# Substitutions in an antibody Fv directed at tunicamycin resistance protein

The target is the bacterial tunicamycin resistance protein.

Target sequence: MIVMINGSFGVGKTTVAKLLRDALTGSAIYDPEWAGMVMMRLPQWVNLKGSGTGDFQDIDLWRKSAVAGVRLFRLFASGPVIVPMTFSRRAYFDEIVIGLRCLDPELRVFCLKASLPTVKKRLVARGTRSEGPGAEWIARRIVECAEAHRDTHFGEPVETEDRTAREVAQDITTRLQRD

Starting Fv, with heavy and light chains each numbered sequentially: VH: DVQLQESGPSLVKPSQTLSLTCSVTGDSVTSLSRSWIRKFPGNRLEYMGYVYYEGNTYYNPSLKSRISITRDTSKNQYYLDLNSVTTEDTATYYCANTSQGYWGQGTLVTVSA VL: DIVLTQSPATLSVTPGNSVSLSCRASQSVYHNLHWYQQKSHESPRLLIKYVNTLESGIPSRFRGRGRGTRFRLSINSVETEDFGMYFCQQSEGDLYTFGGGTKLEIK

Predicted starting complex, target first:
């Protein structure tokens, strides 16, 4: 089983993913964002399609490699693979979901939701920088996510407003076990 | 509280354009996808199309050349235009957002000579 | 587009008995299947989303199950307010679609 956890930066995806891993026997977390950071550091002459925008999600190779990485990681995991990611663009989300469904038609996709003020508070509490070059990009992305994630296209909605990460993870676990 | 309300003519002649308005209160028209759905006399529901929150539109292929869905953020409204109507377009028309389960009351539109 | 086929078209039941309604999809919709109720002269009411998650205020006698291409809505101990039309709806495709409906009527 593959469980994709979509949601804004600051919505609690990492904490919920860890709690799900603890609750689901043999599960593992795969985070494809590390490969994206590597691709952003490559020399310009490598000329990856979609590079140079400041967002690794624009890199065509990254989107393809995220699916391939999940495939590889499943060979070593004995249970569900939990994949936290942040998508707000319908085309990119669809590309990844189509790829993951080819690996496992039992794919479940959840989207963690919170109001923009709550997301901002959680980022401050986590120690995320509010100033500097990367902070402007994060500030834009959380607004984009807050708008996009009101629609259910980006995964089965899971409200996190006024709930603990443990309550959120339990909700997801219950939904997975109903199947 | 979010409310949706349809308005427009109840009678339209064949070959004319059916134009309906959905007024949205309690939420911004651009904050969610905004749909038009119709119910035919035989109790069949048809999803006509929607405008995605970013502005892209997705139309039923059976209506593709006749349908237009647009928004006006200043009035907090969105619209249905259905061109070249026939008596087969007689239905109750709903504005809706199905992901949140928000529906207007519906408006019966009769297409008759 | 994704065609949803509901059966039976009409189901007559005495209040207190239990019923099950079927919805079949022309291709997999995974878990993106939802159920609506519509009574005469009312707007459609969302009952169940994502196969088996009850909407707030919906009685627990409603239950959904299924995945992929085969789905069912069950009503345990039908009450008089449950009579009306029931529709399945998919949100998997770019264009959403409804099933043809099942009319639940008093026997």
């Amino acid at each position: 089983m593959i469980v994709m956890i979509n949601g804004s930066f600051g919505v609690g995806k990492t904490t919920v993913a860890k709690l799900l891993r603890d609750a689901l026997t043999g599960s593992a977390i795969y985070d494809p964002e590390w490969a994206g950071m590597v691709m952003m550091r490559l020399p310009q002459w490598v000329n990856l399609k979609g590079s140079g925008t400041g967002d690794f999600q624009d890199i065509d190779l990254w989107r393809k490699s995220a699916v391939a990485g999940v495939r590889l990681f499943r060979l070593f995991a004995s249970g569900p693979v939990i994949v936290p990611m942040t998508f707000s663009r319908r085309a990119y989300f669809d590309e990844i979901v189509i790829g993951l469904r080819c690996l496992d038609p039992e794919l479940r996709v959840f989207c963690l939701k919170a109001s923009l003020p709550t997301v901002k508070k959680r980022l401050v509490a986590r120690g995320t920088r509010s100033e500097g070059p990367g902070a402007e990009w994060i500030a834009r992305r959380i607004v984009e996510c807050a708008e996009a994630h009101r629609d259910t296209h980006f995964g089965e909605p899971v409200e996190t407003e006024d709930r603990t990460a443990r309550e959120v993870a339990q909700d997801i676990t219950t939904r997975l076990q109903r199947d | 509280d979010v409310q949706l309300q349809e308005s427009g003519p109840s009678l339209v002649k064949p070959s004319q354009t059916l134009s309906l308005t959905c007024s949205v209160t309690g939420d911004s028209v651009t904050s969610l996808s905004r749909s038009w759905i119709r119910k035919f006399p035989g109790n069949r529901l048809e999803y006509m199309g929607y405008v995605y929150y970013e502005g892209n539109t997705y139309y039923n292929p059976s209506l593709k050349s006749r349908i237009s869905i647009t928004r006006d953020t200043s009035k907090n409204q969105y619209y249905l235009d259905l061109n070249s109507v026939t008596t087969e377009d007689t239905a109750t028309y709903y504005c809706a957002n199905t992901s949140q389960g928000y529906w207007g009351q519906g408006t019966l539109v009769t297409v008759s000579a | 587009d994704i065609v949803l086929t509901q059966s039976p078209a009409t189901l007559s039941v005495t209040p207190g008995n239990s019923v099950s309604l079927s919805c079949r999809a022309s291709q997999s919709v995974y878990h993106n299947l939802h159920w609506y109720q519509q009574k005469s002269h009312e707007s459609p009411r969302l009952l169940i989303k994502y196969v088996n998650t009850l909407e707030s205020g919906i009685p627990s006698r409603f239950r959904g199950r299924g995945r992929g291409t085969r789905f069912r809505l069950s009503i345990n101990s039908v009450e008089t307010e449950d009579f009306g039309m029931y529709f399945c709806q998919q949100s998997e495709g770019d264009l959403y679609t409804f099933g043809g409906g099942t009319k639940l009527e008093i026997k």

All structures and outcomes described here are computed predictions, and real binding may differ.

(1) Heavy Y50D + light Y50R sends predicted binding far below that of the starting design, which remains the parent. In the parent, heavy Y50 in CDR-H2 hydrogen-bonds to target R90, and light Y50 in CDR-L2 rests against target T152, E156 and P157. Although each new charge is opposite to a nearby target charge, the mutant has no reliable modelled pose. Neither substitution can be blamed separately.

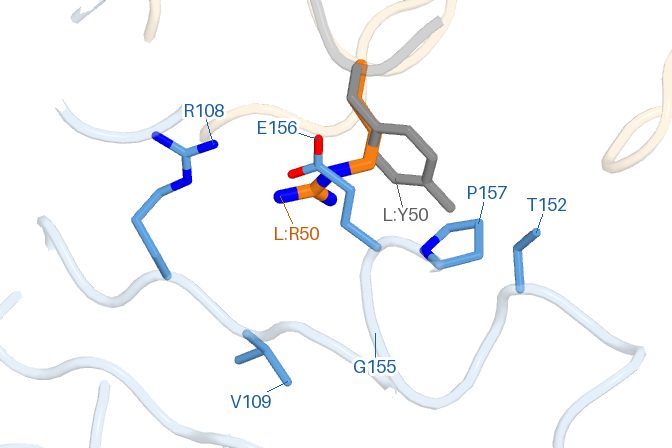
Light Y50R overlaid on the parent's pose near target T152, E156 and P157, with the old side chain gray, the new one orange and target residues blue. Here and below, any dashes link polar atoms that lie close in one sampled model; a bond that most other predictions lack is treated as absent in the text.

(2) For heavy E54S + light T53I, the predicted verdict is strongly unfavorable, and the pair is dropped. Heavy E54 in CDR-H2 only grazes target S88, as light T53 in CDR-L2 does target E156 and R178. The mutant loses a negative charge, gains a hydrophobic side chain and cannot be placed with confidence. Such marginal contacts do not explain so large a loss.

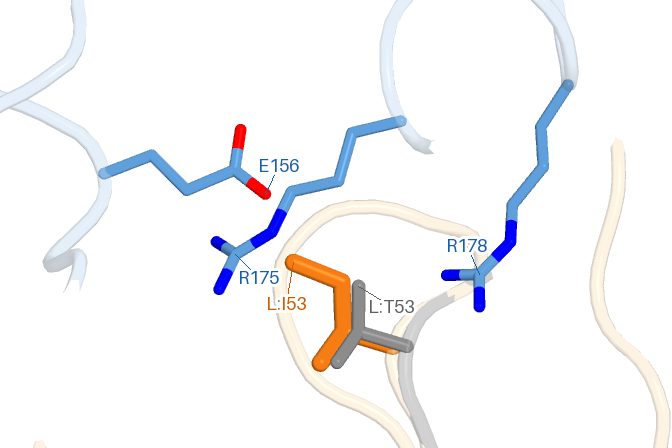
Light T53I overlaid on the parent's pose near target E156, R175 and R178.

(3) The sequence containing heavy S31Q is predicted to bind much more loosely and is discarded. Heavy S31 in CDR-H1 hydrogen-bonds to target R150, whereas the mutant yields no dependable complex. Glutamine can also form hydrogen bonds, so its greater length may be the difficulty.

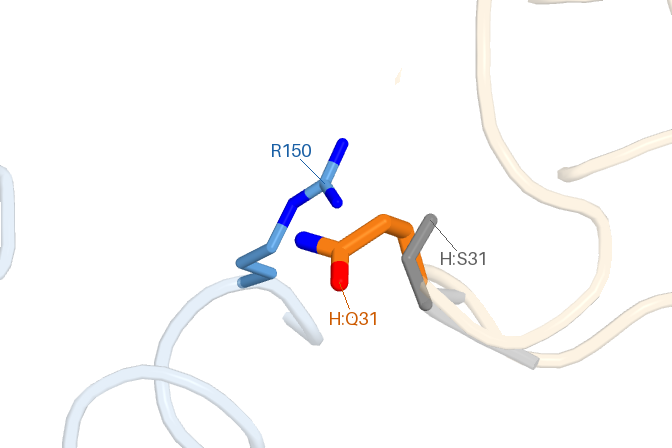
Heavy S31Q overlaid on the parent's pose beside target R150.

(4) Heavy Y52D + light Y50N raises predicted binding, and this mutant becomes the parent. In CDR-H2, heavy Y52 lay against target R90, and the aspartate now forms a salt bridge with it. The smaller light N50 keeps contact with target E156 but gives up T152 and P157. Elsewhere, heavy Y53 meets target F154, while heavy E54 and S99 gain hydrogen bonds to the target backbone at R90 and T152, respectively. Removing two bulky rings may let the loops settle closer, although this mutant alone cannot apportion the gain.

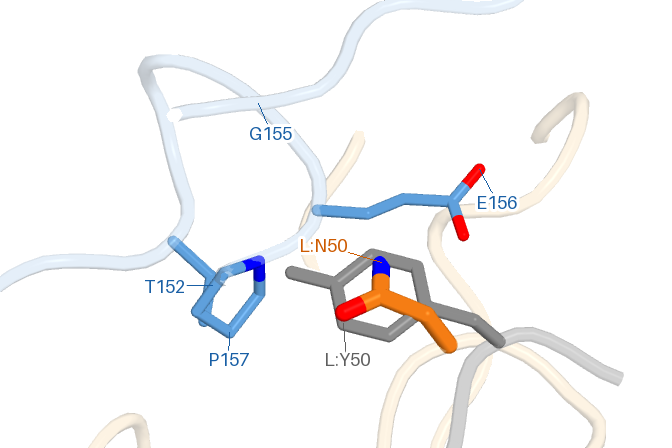
Light Y50N beside target T152, E156 and P157.

(5) The computed verdict on heavy L32G is favorable, and the substitution is carried forward. The CDR-H1 leucine leaned on target R150, whereas the glycine forms a main-chain hydrogen bond with the backbone of target E147. Heavy T30 also gains a hydrogen bond to that glutamate, and heavy Y53 reaches target S88 and E147. Glycine plausibly lets the loop approach this helix more closely. The gain comes despite losing the salt bridge from heavy D52 to target R90 and the hydrogen bond from heavy Q100 to the target R150 backbone.

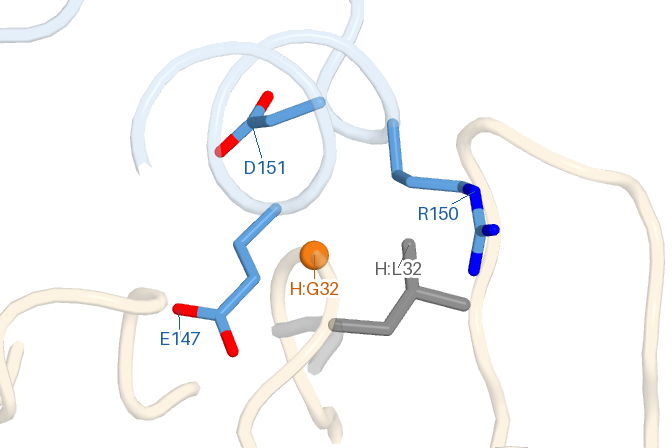
Heavy L32G beside target E147, R150 and D151.

(6) The mutant containing heavy S31T + light N52M is expected to bind about as tightly as the parent, which is retained. Heavy T31 touches target E147 in place of the serine's hydrogen bond to target R150. In CDR-L2, light M52 still lies against target R178 but lacks the asparagine's hydrogen bonds to it. Heavy T30 also loses its bond to target E147, and heavy Y53 its contact with target S88. These interactions appear dispensable here, unless opposing effects cancel.

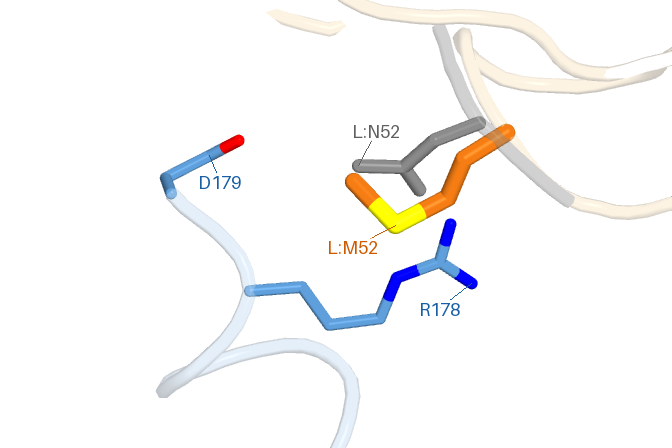
Light N52M beside target R178 and D179.

(7) Heavy D52Y lowers predicted binding, so the aspartate stays. Heavy D52 now only brushes target R90, while the restored tyrosine contacts both R90 and F154 of the target. However, heavy E54 and Y58 lose their hydrogen bonds to target R90, and heavy Y53 leaves target S88. Since the parent already lacks the salt bridge, the advantage of aspartate may lie in leaving room for its neighbors.

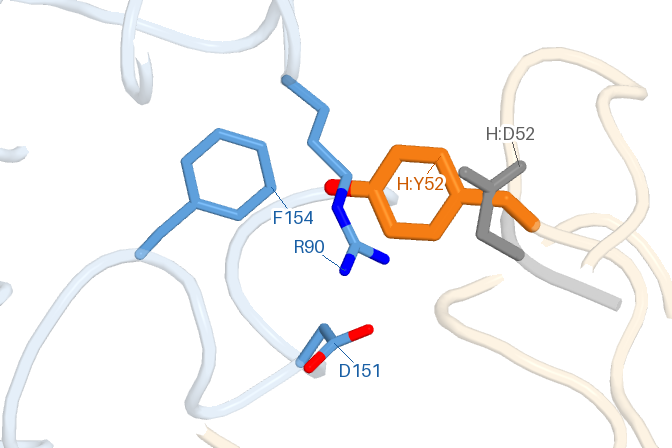
Heavy D52Y beside target R90, D151 and F154.

(8) For heavy Y50S + light E92W, the prediction is strongly unfavorable, and the parent stands. Heavy Y50 both lies against and hydrogen-bonds to target R90, and light E92 in CDR-L3 forms a salt bridge with target R101. Serine is probably too short to replace the tyrosine, and tryptophan has no charge to pair with arginine. No trustworthy pose emerges, and either change could be responsible.

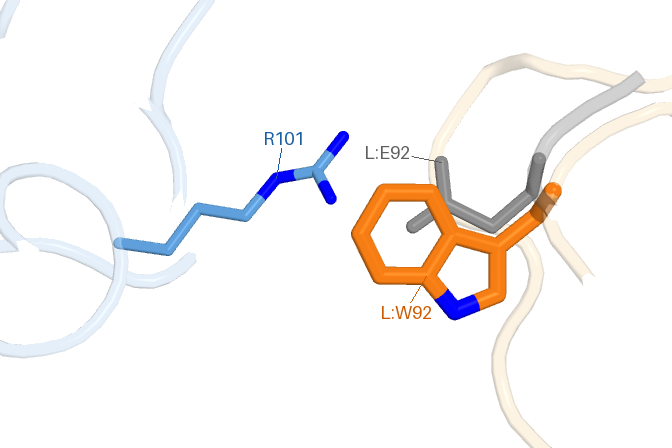
Light E92W overlaid on the parent's pose beside target R101.

(9) The sequence containing heavy S31L + light Y30S is modelled as binding more loosely and is set aside. Heavy L31 contacts target E147 and R150 without the serine's hydrogen bond. In CDR-L1, light Y30 rested on target R101, whereas the serine scarcely reaches target R101 and L107. Heavy T30 again loses its bond to target E147, and heavy Y53 its contact with target S88. Mutant 6 tolerated similar heavy-chain losses, which suggests that the leucine's bulk or the missing ring matters here.

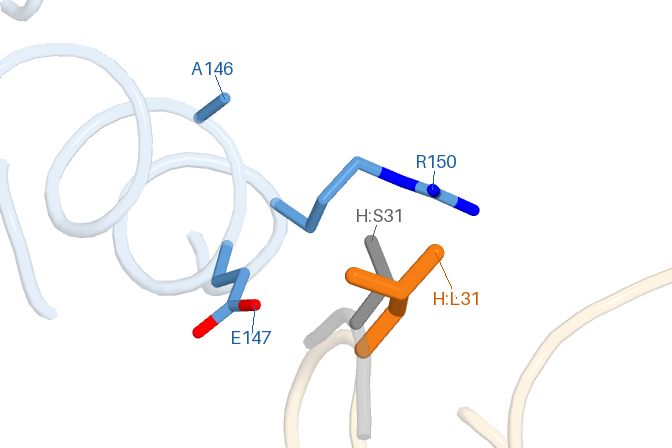
Heavy S31L beside target A146, E147 and R150.

(10) With heavy Y50Q + light Y30N, predicted binding goes down, and neither substitution is kept. Heavy Q50 makes no stable target contact, forfeiting the tyrosine's packing and hydrogen bond with target R90. Light N30 still lies against target R101. The contacts therefore point toward the heavy-chain change, although it is not tested alone.

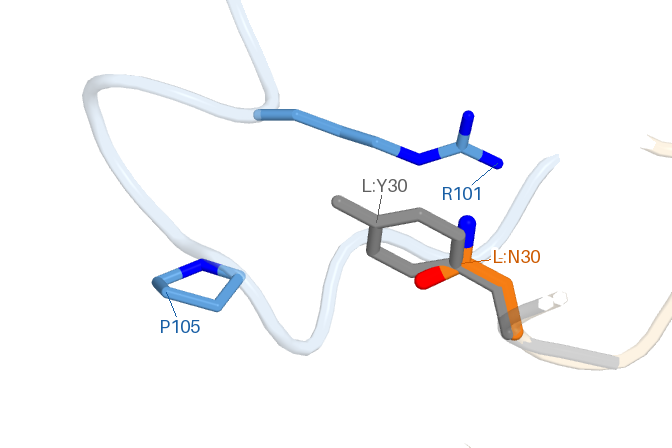
Light Y30N beside target R101 and P105.

(11) The modelled verdict on heavy N97G + light Y96T is strongly unfavorable, leaving the parent unchanged. Heavy N97 in CDR-H3 lightly touches target R150, and light Y96 in CDR-L3 skims target R90, D151 and H153. With both shortened, no convincing complex is obtained. These faint contacts do not account for the result, and one or both residues may instead support the shape of the loops.

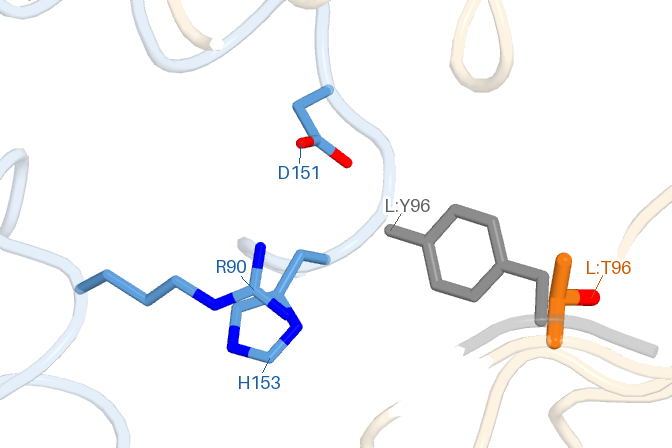
Light Y96T overlaid on the parent's pose near target R90, D151 and H153.

(12) The mutant containing light N50Y is predicted to bind far more loosely, so the asparagine is retained. Light N50 contacts only target E156. The tyrosine adds hydrogen bonds to the side chain and backbone of target T152 and contact with P157, while light Y30 reaches target P105. The one loss, the bond from heavy T30 to target E147, was tolerated in mutant 6, so the contacts leave the decline unexplained. This reversal nevertheless isolates a preference for asparagine over tyrosine, perhaps because the ring alters how the whole Fv sits.

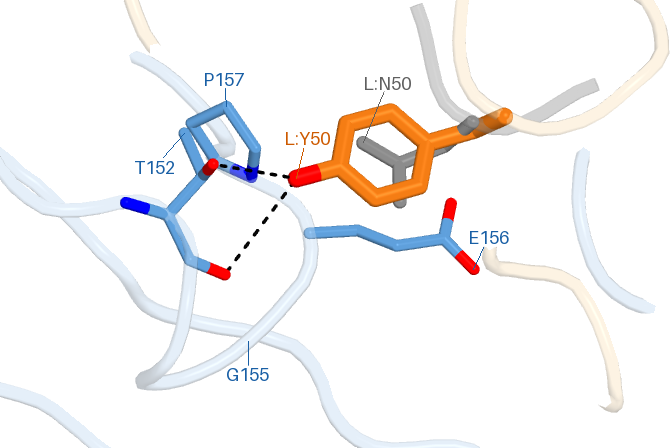
Light N50Y beside target T152, E156 and P157.

(13) Light H31R + light N32R moves predicted binding up, giving a new parent. In CDR-L1, light H31 lay against target R108; the arginine keeps that contact and adds salt bridges to target E156 and D179. Light N32 hardly reached target R101, whereas light R32 rests on target H153 and hydrogen-bonds to its backbone. Heavy S99 also gains a hydrogen bond to target D151. These additions apparently outweigh placing light R31 and R32 near the like charges of target R108 and R101. They also come at the cost of heavy E54's packing and salt bridge with target R89, and heavy Y58's hydrogen bond to target R90. The credit belongs to the pair.

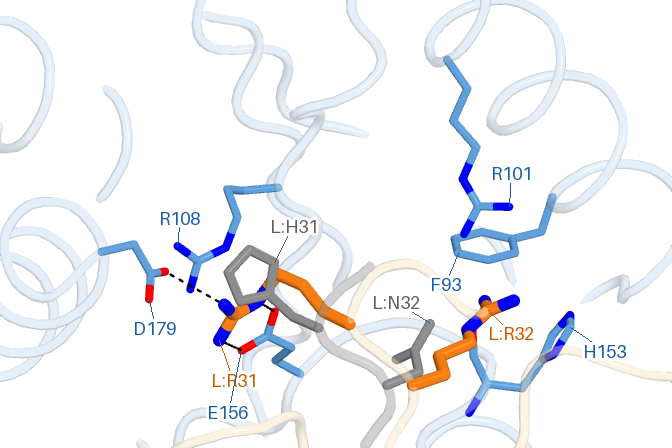
Light H31R + light N32R among target R101, R108, H153, E156 and D179.

(14) For heavy D52Y in this parent, the predicted verdict is strongly unfavorable, and the aspartate again stays. Heavy D52 still has only a glancing contact with target R90, yet the tyrosine mutant cannot be reliably positioned. The result agrees with the crowding inferred from mutant 7, although the contacts do not show why the penalty is now larger.

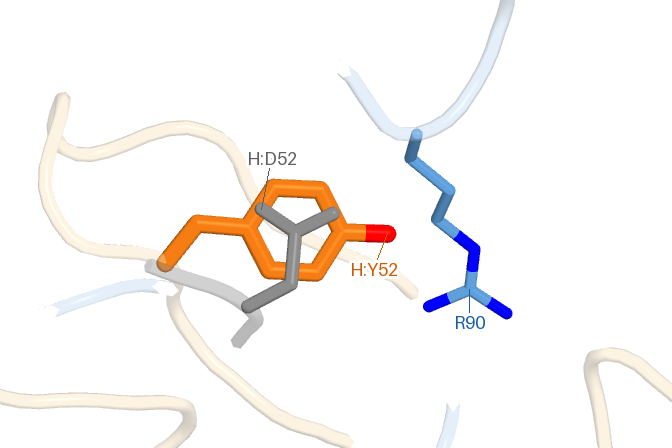
Heavy D52Y overlaid on the parent's pose beside target R90.

The best design is mutant 13, which carries heavy L32G + heavy Y52D + light H31R + light N32R + light Y50N. It has a confidently modelled interface and is predicted to bind far better than the starting Fv.

Final sequence: VH: DVQLQESGPSLVKPSQTLSLTCSVTGDSVTSGSRSWIRKFPGNRLEYMGYVDYEGNTYYNPSLKSRISITRDTSKNQYYLDLNSVTTEDTATYYCANTSQGYWGQGTLVTVSA VL: DIVLTQSPATLSVTPGNSVSLSCRASQSVYRRLHWYQQKSHESPRLLIKNVNTLESGIPSRFRGRGRGTRFRLSINSVETEDFGMYFCQQSEGDLYTFGGGTKLEIK

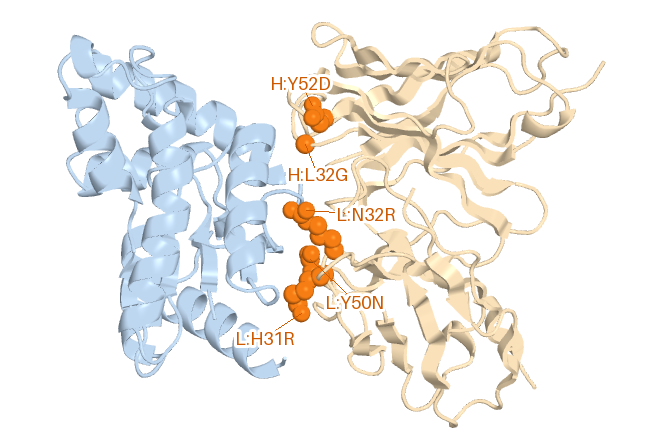
The whole final complex, with the target pale blue, the binder pale orange and side chains that differ from the start as orange spheres.

Against this target, the predictions favor small and polar residues along the stretch from target E147 to T152. Glycine at heavy 32 bonds to the target backbone, heavy T30, S31, S33 and S99 supply further hydrogen bonds, and heavy D27 pairs with target R150. Around target R90, the preferred arrangement keeps tyrosines at heavy 50 and 53, a compact aspartate at heavy 52 and an acidic partner at light 94. Target R101 is met by the ring of light Y30 and the charge of light E92. Arginines at light 31 and 32 are favored together, reaching target E156, D179 and H153 alongside a modest asparagine at light 50. Several of these roles rest on modelled contacts or paired substitutions alone.

The predictions most clearly disfavor tyrosine at heavy 52 or light 50, even where it adds contacts, and glutamine at heavy 31. They also argue for caution with heavy E54, heavy N97, light T53 and light Y96, whose paired replacements fare poorly despite scant contact with the target in the parents tested.